# Shaping an antibody against a Mesorhizobium DUF6894 protein

The target is a DUF6894 domain-containing protein from Mesorhizobium, possibly one domain of a longer chain. Its modelled binding site spans strands, a loop and a helical face, mixing hydrophobic side chains with many acidic ones.

Target sequence: MARFFFDLTDNGTSFPDTEGTDLPSLEAAEDEAARALLEIARDNMPDGAYRQVVLHVHDGTSAPVFVVKVTFELMRNGSLPARSV

Starting antibody Fv: VH: EVQLVESGGGLVQPGGSLRLSCAASGFTIKYHYMNWVRQAPGKGLEWVGEIGNINDGDTTHYAESVKGRFTISRDDSKNSLYLQMNSLKTEDTAVYYCARLPRSPYDSTFHGRRPDPWGQGTTVTVSS VL: DIVMTQTPLSLSVTPGQPASISCKSSQSVLKKGRRTRLNWVLQKPGQSPQRLIYEVSNRDSGVPDRFSGSGSGTDFTLKISRVEAEDVGVYYCMQTLSGATFGQGTKLEIK

The two are predicted to dock like this:
Amino acid sequence: MARFFFDLTDNGTSFPDTEGTDLPSLEAAEDEAARALLEIARDNMPDGAYRQVVLHVHDGTSAPVFVVKVTFELMRNGSLPARSV
Amino acid sequence: EVQLVESGGGLVQPGGSLRLSCAASGFTIKYHYMNWVRQAPGKGLEWVGEIGNINDGDTTHYAESVKGRFTISRDDSKNSLYLQMNSLKTEDTAVYYCARLPRSPYDSTFHGRRPDPWGQGTTVTVSS
Amino acid sequence: DIVMTQTPLSLSVTPGQPASISCKSSQSVLKKGRRTRLNWVLQKPGQSPQRLIYEVSNRDSGVPDRFSGSGSGTDFTLKISRVEAEDVGVYYCMQTLSGATFGQGTKLEIK
């Protein structure tokens, strides 16, 4: 068992995780982060053209362990990136 | 360990004032919606009010029965929630709980793995 | 304000038998997106309230699978498939879409 902290960034706004969750392994933390990220992204359906949700996962020390991210973009004629493919 | 501990209850006369405190440990309260809930003797639970998290501007909302008389505040340096009760009435007699209740996805990101904590309650008696 | 109405207000149940509690809200408790802000809370004798079920049907950690929640729109149900002595207490439905509002409570007793 190890304690992991899931700091959320939603379009640049920070929501630190000061409580943490005990999980049996790094793989369990990765699975939980992916599940939580997708639930947050689904529940906060954007009403604009862009949203980025990021979980920065760490073990309470100074170093991050991993990051998961979802980006939503609505692209219309005339707003598509000139160099994006 | 996540814990909420209320204090400050007691006997007060109608028209009086009382301030309740709620000390939090195991999490930082300013990132969460925090609530006061009361229970009159032999009655059900009644929501009193809330204070929003720091990212939502610390906005407060109150039940109609206490609006204008009660004020919720938070002291981030003490990780503590307060309820200032003024112009107390006999119908305010209750056990007062502080609680973390989910209001946003960010408050409840990891449902089921983390309890929504309630304190043990503190008793307020408004009587002549 | 969103009014929550529970029925029945009292249940007396023989151990091992099922129990069912209904909760109706005066308006939808569905938040933008897909989250329905309907919770079930238990207050055991002499204890503080504790959440059993969040978002209609999801059990909190440590809640036995004999508890199940269901419903949609404004109509919600808590079921206990086989009541045990430890299940005694007062059950509240609670909305958390706009502030919080509780039903009147349903007292569950063992017959």

H: and L: mark the antibody's heavy and light chains, and unprefixed residues belong to the target. Numbering runs sequentially along each chain. All structures and outcomes here are computed predictions, with no measured affinities behind them. Each candidate is compared with the parent sequence, meaning the best design so far.

## 1. What happens with H:Asn55 to Trp and H:Pro105 to Gln?

Prediction: The modelled interface deteriorates. H:Asn55, in CDR-H2, rests against Thr13 and Phe15 and hydrogen-bonds to the Ser14 backbone. Tryptophan instead reaches Leu8, Phe15, Ile40, Leu55 and the Phe6 backbone. In CDR-H3, glutamine gives up proline's packing against Asp43.

The antibody also shifts, costing H:Arg113 its packing and H:Arg114 its salt bridge to Asp17. These losses may outweigh the new hydrophobic contacts.

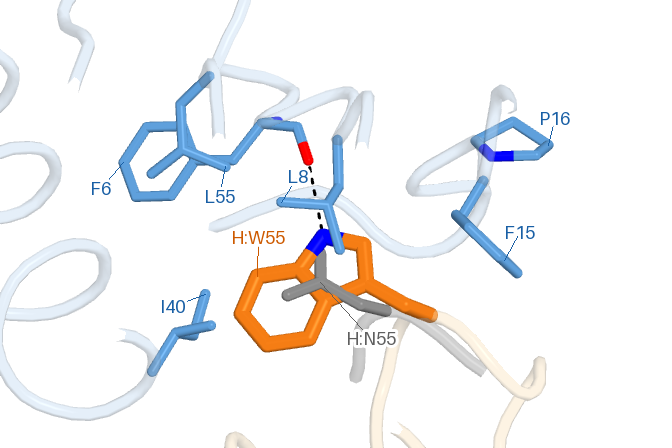
H:Asn55 to Trp near Phe6, Leu8 and Phe15, with the old binder overlaid on the new pose (old side chain gray, new orange, target blue). Only one of the repeated predictions is pictured each time, with dashes for its possible hydrogen bonds; the text goes by what most predictions agree on, which may be fewer bonds.

## 2. How do H:Arg100 to Asp and L:Arg34 to Glu fare?

Prediction: This candidate scores far below the parent sequence. H:Arg100, in CDR-H3, forms a salt bridge with Glu19, while L:Arg34, in CDR-L1, only grazes Arg42 and Asp43. The candidate cannot be placed reliably on the target. Repulsion from the acidic site is plausible, but neither charge reversal can be singled out.

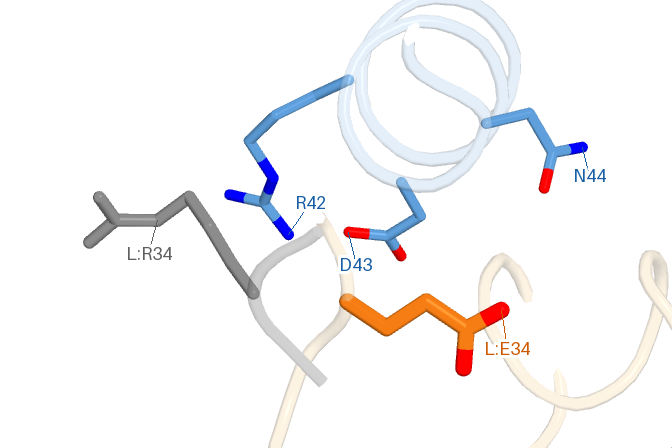
L:Arg34 to Glu near Arg42 and Asp43, with the candidate overlaid on the earlier pose.

## 3. What does L:Arg35 to Lys do?

Prediction: The modelled interface holds about level, so the parent sequence stays. This CDR-L1 arginine lies against Asp43 and forms a salt bridge with it. Lysine, also positive, keeps both interactions and adds a bridge to Glu39, with no evident benefit.

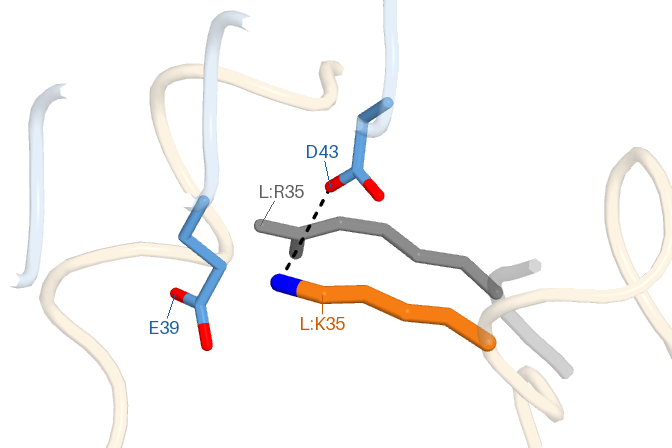
L:Arg35 to Lys beside Glu39 and Asp43.

## 4. What follows from H:Tyr31 to Asp and H:Phe110 to Leu?

Prediction: By the model, this candidate is less likely to bind. In CDR-H1, tyrosine's packing against Pro16 and Thr18 gives way to an aspartate contact with Phe15. In CDR-H3, leucine retains phenylalanine's contacts with Phe6 and Glu32 but misses Ala36. Losing either ring, or adding negative charge, could be responsible.

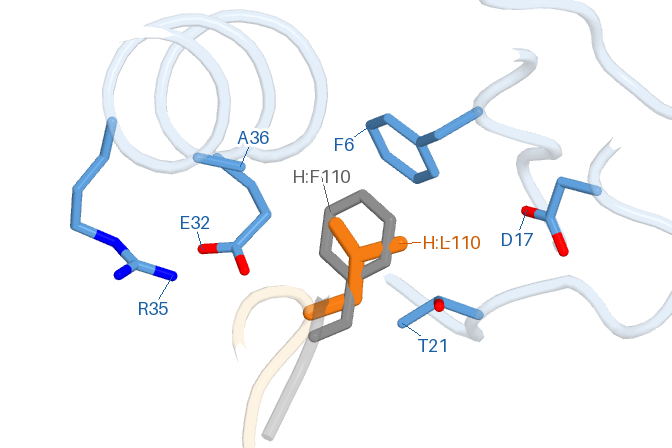
H:Phe110 to Leu among Phe6, Glu32 and Ala36.

## 5. How does L:Arg35 to Asn compare?

Prediction: It scores about the same and is not kept. Asparagine still touches Asp43 but trades the salt bridge for a hydrogen bond to Arg42. Meanwhile L:Arg37 pairs with Asp43, which may compensate for the missing charge.

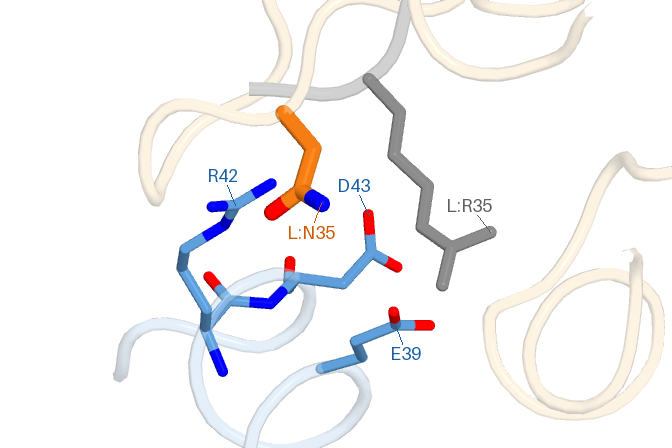
L:Arg35 to Asn near Glu39, Arg42 and Asp43.

## 6. What is the effect of H:Tyr31 to Lys?

Prediction: Modelled affinity decreases sharply. The parent's CDR-H1 tyrosine lies against Pro16 and Thr18, whereas the lysine candidate has no dependable placement. A flexible, charged side chain may be a poor match for this patch, even on an acidic target.

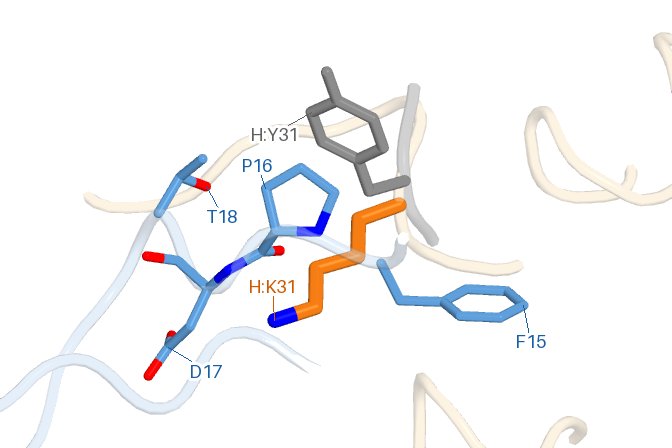
H:Tyr31 to Lys near Pro16 and Thr18, with the candidate overlaid on the earlier pose.

## 7. What comes of H:Arg100 to Trp and H:Pro105 to Asn?

Prediction: The modelled interface deteriorates greatly. Tryptophan touches Glu19 but cannot reproduce arginine's salt bridge. Further along CDR-H3, asparagine exchanges proline's contact with Asp43 for a hydrogen bond to Asn44. The lost charge pair is a likely cause, though removing proline may also loosen the loop.

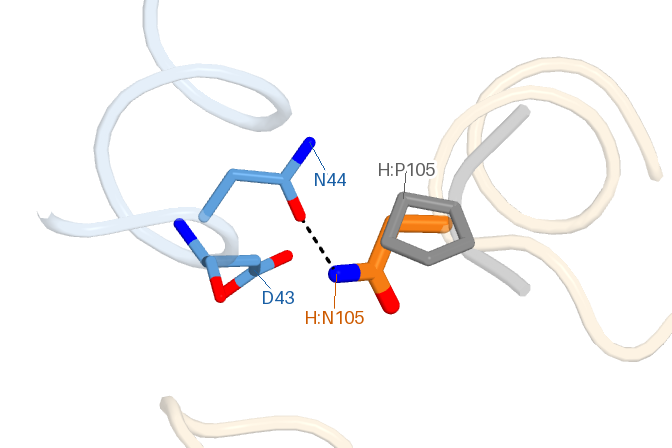
H:Pro105 to Asn beside Asp43 and Asn44.

## 8. Where do H:Arg100 to Asn and H:Pro105 to Asn land?

Prediction: They score far below the parent sequence. The resulting complex is too uncertain to show what replaces the contacts with Glu19 and Asp43. Neutral asparagine cannot form a salt bridge, which again suggests that H:Arg100 matters, although the proline change clouds that reading.

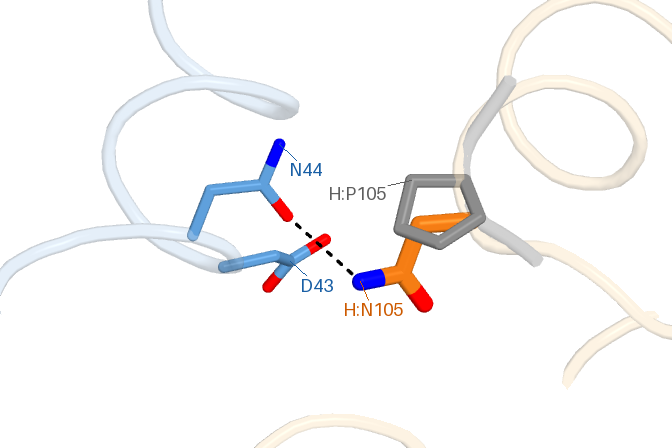
H:Pro105 to Asn in this candidate, with Asp43 and Asn44.

## 9. What happens with H:Tyr106 to Asn?

Prediction: Computed affinity is essentially unchanged, and tyrosine stays. This CDR-H3 residue contacts Leu8, Asp10 and Phe15 and hydrogen-bonds to Asp10 and Asn44. Asparagine retains only the Leu8 contact. The contacts do not explain why so much can go at so little cost.

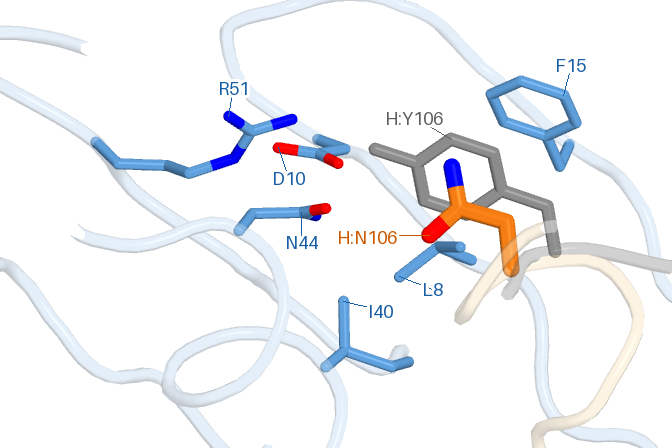
H:Tyr106 to Asn among Leu8, Asp10, Phe15 and Asn44.

## 10. How do H:Tyr31 to Val and H:Thr109 to Ala fare?

Prediction: The modelled interface improves, and both changes enter the parent sequence. Valine keeps the Pro16 contact and swaps Thr18 for Phe15. In CDR-H3, threonine touches Ala36 and Ile40, while alanine keeps Ile40 and hydrogen-bonds through its backbone to target Arg35. H:Phe27 also settles against Glu19.

Valine may suit its hydrophobic neighbors, and alanine may let the loop approach the helix, but their contributions cannot be separated.

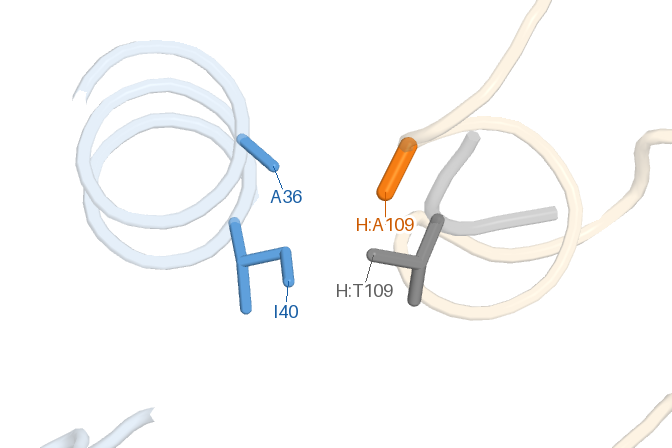
H:Thr109 to Ala beside Ala36 and Ile40.

## 11. What does H:Asn55 to Asp do?

Prediction: Modelled affinity increases, so aspartate is carried forward. Both versions of this CDR-H2 residue rest against Phe15. Aspartate sits near the like-charged Asp10, normally a drawback, while H:Tyr106 gains a hydrogen bond to Asp17. The benefit may therefore be indirect.

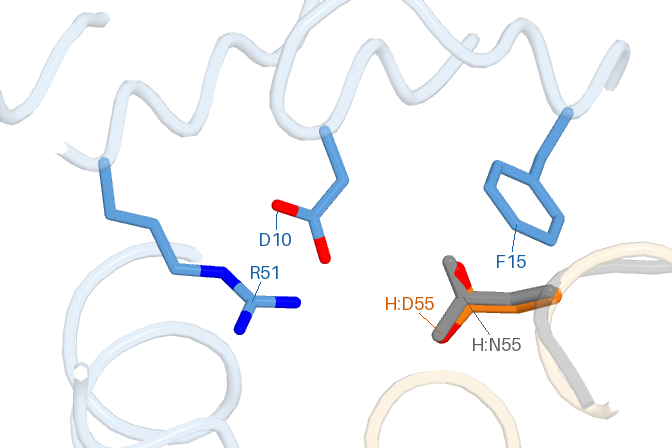
H:Asn55 to Asp near Asp10, Phe15 and Arg51.

## 12. What follows from H:Asn53 to Lys and H:Pro115 to Asn?

Prediction: The pair scores below the parent sequence. In CDR-H2, lysine makes fuller contact with Phe15 than asparagine does. Position H:115, in CDR-H3, only brushes Glu19 either way. These contacts leave the decline unexplained, though losing proline's rigidity next to H:Arg114 could contribute.

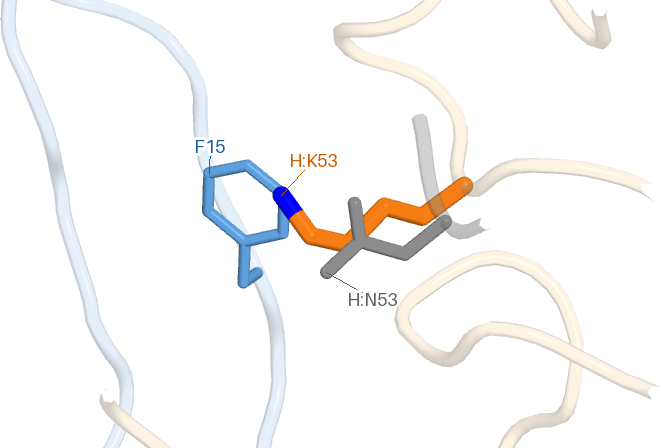
H:Asn53 to Lys beside Phe15.

## 13. What comes of H:Val31 to Tyr and H:Asp107 to Glu?

Prediction: By the model, this candidate is more likely to bind, and it becomes the parent sequence. In the preceding parent, valine touches only Phe15, whereas the restored tyrosine spans Phe15 and Pro16. Neither acid at H:107, in CDR-H3, makes a lasting target contact.

Elsewhere, H:Arg114 gains a hydrogen bond to the Gly20 backbone and H:Asp55 no longer crowds Asp10, although H:Ile54 leaves Phe15. Broader packing at H:31 and less repulsion may help, but neither change is tested alone.

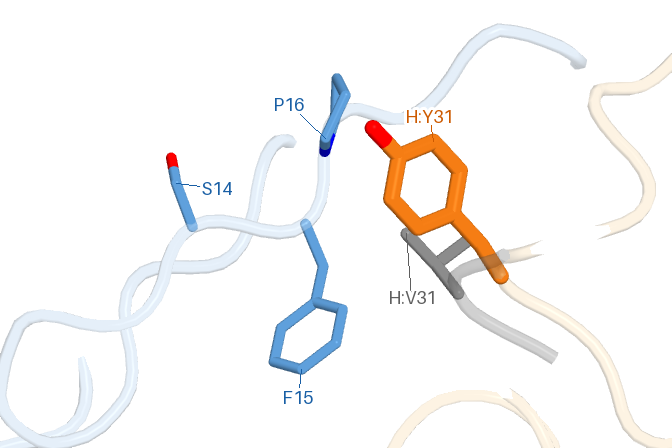
H:Val31 to Tyr near Ser14, Phe15 and Pro16.

## 14. What is the effect of L:Gly33 to Asn?

Prediction: The candidate roughly ties with the parent sequence and is not kept. Neither residue at this CDR-L1 position engages the target consistently. Neighboring L:Arg34 gains contact with Asp43, to no clear advantage.

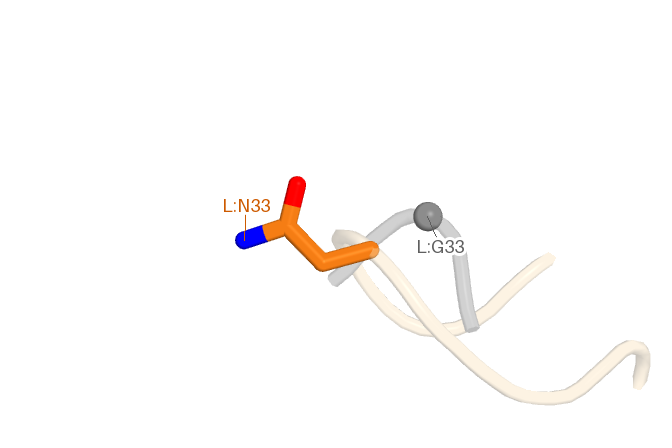
L:Gly33 to Asn, with no target residue near enough to draw.

## 15. Where do H:Phe27 to Ile and H:Arg100 to Lys land?

Prediction: Expected affinity decreases. H:Phe27, in CDR-H1, lies against Glu19 while H:Arg100 forms a salt bridge to it, and neither replacement holds a target contact. Hydrogen bonds from H:Thr28 to Thr18 and from H:Arg114 to Gly20 also go, although H:Tyr106 gains Ile40. Charge alone may be insufficient at H:100, since lysine lacks arginine's reach and forked tip, but the lost ring could matter too.

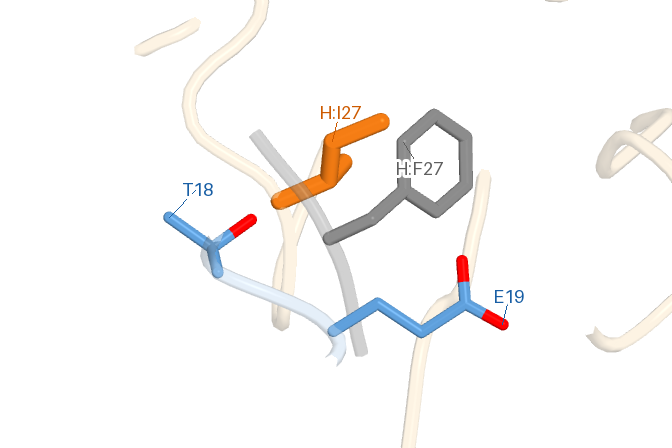
H:Phe27 to Ile near Thr18 and Glu19.

## 16. How does H:Thr28 to Asn compare?

Prediction: The modelled interface is about as good, and the parent sequence stands. This CDR-H1 threonine hydrogen-bonds to Thr18 through both backbone and side chain, while asparagine hardly reaches it. Those bonds may add little, perhaps because water can replace them.

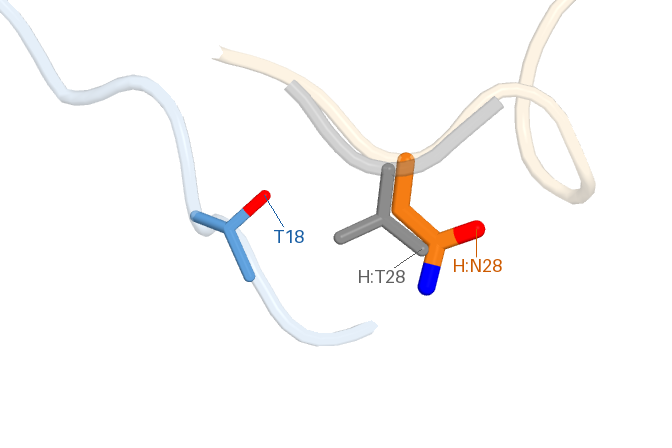
H:Thr28 to Asn beside Thr18.

## What this target wants from a binder

The best design is candidate 13, which scores far above the start and has a confidently predicted interface. Its net changes are H:Asn55 to Asp, H:Asp107 to Glu and H:Thr109 to Ala.

Final sequence: VH: EVQLVESGGGLVQPGGSLRLSCAASGFTIKYHYMNWVRQAPGKGLEWVGEIGNIDDGDTTHYAESVKGRFTISRDDSKNSLYLQMNSLKTEDTAVYYCARLPRSPYESAFHGRRPDPWGQGTTVTVSS VL: DIVMTQTPLSLSVTPGQPASISCKSSQSVLKKGRRTRLNWVLQKPGQSPQRLIYEVSNRDSGVPDRFSGSGSGTDFTLKISRVEAEDVGVYYCMQTLSGATFGQGTKLEIK

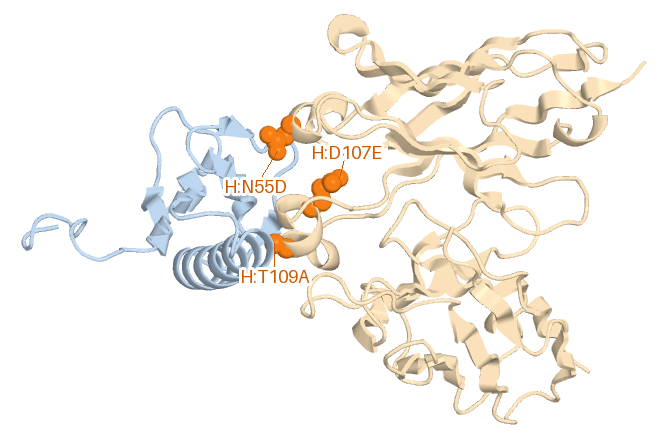
The final complex, with the target pale blue, the antibody pale orange and side chains that differ from the start as orange spheres.

The predictions favor CDR-H3 arginines facing the target's acids: H:Arg100 at Glu19, H:Arg113 at Glu32, and H:Arg114 at Asp17 and Glu19. Every candidate replacing H:Arg100 scores lower, though each carries a second change. The case for the other two rests on contacts alone.

The favored design also covers the hydrophobic patches, with H:Tyr31 over Phe15 and Pro16, H:Phe110 against Phe6 and Ala36, and compact H:Pro105 and H:Ala109 at Ile40. Aspartate at H:55, beside Phe15, is the only change that improves the prediction on its own. H:28, H:106, L:33 and L:35 tolerate the replacements tried, even where hydrogen bonds or salt bridges disappear.

The predictions argue against lysine at H:31 and, less directly, against aspartate there, a bulky residue at H:55, and removing H:Arg100 or the prolines at H:105 and H:115. They favor matching each patch locally, with arginine where it can reach an acid and an uncharged packing surface over Pro16.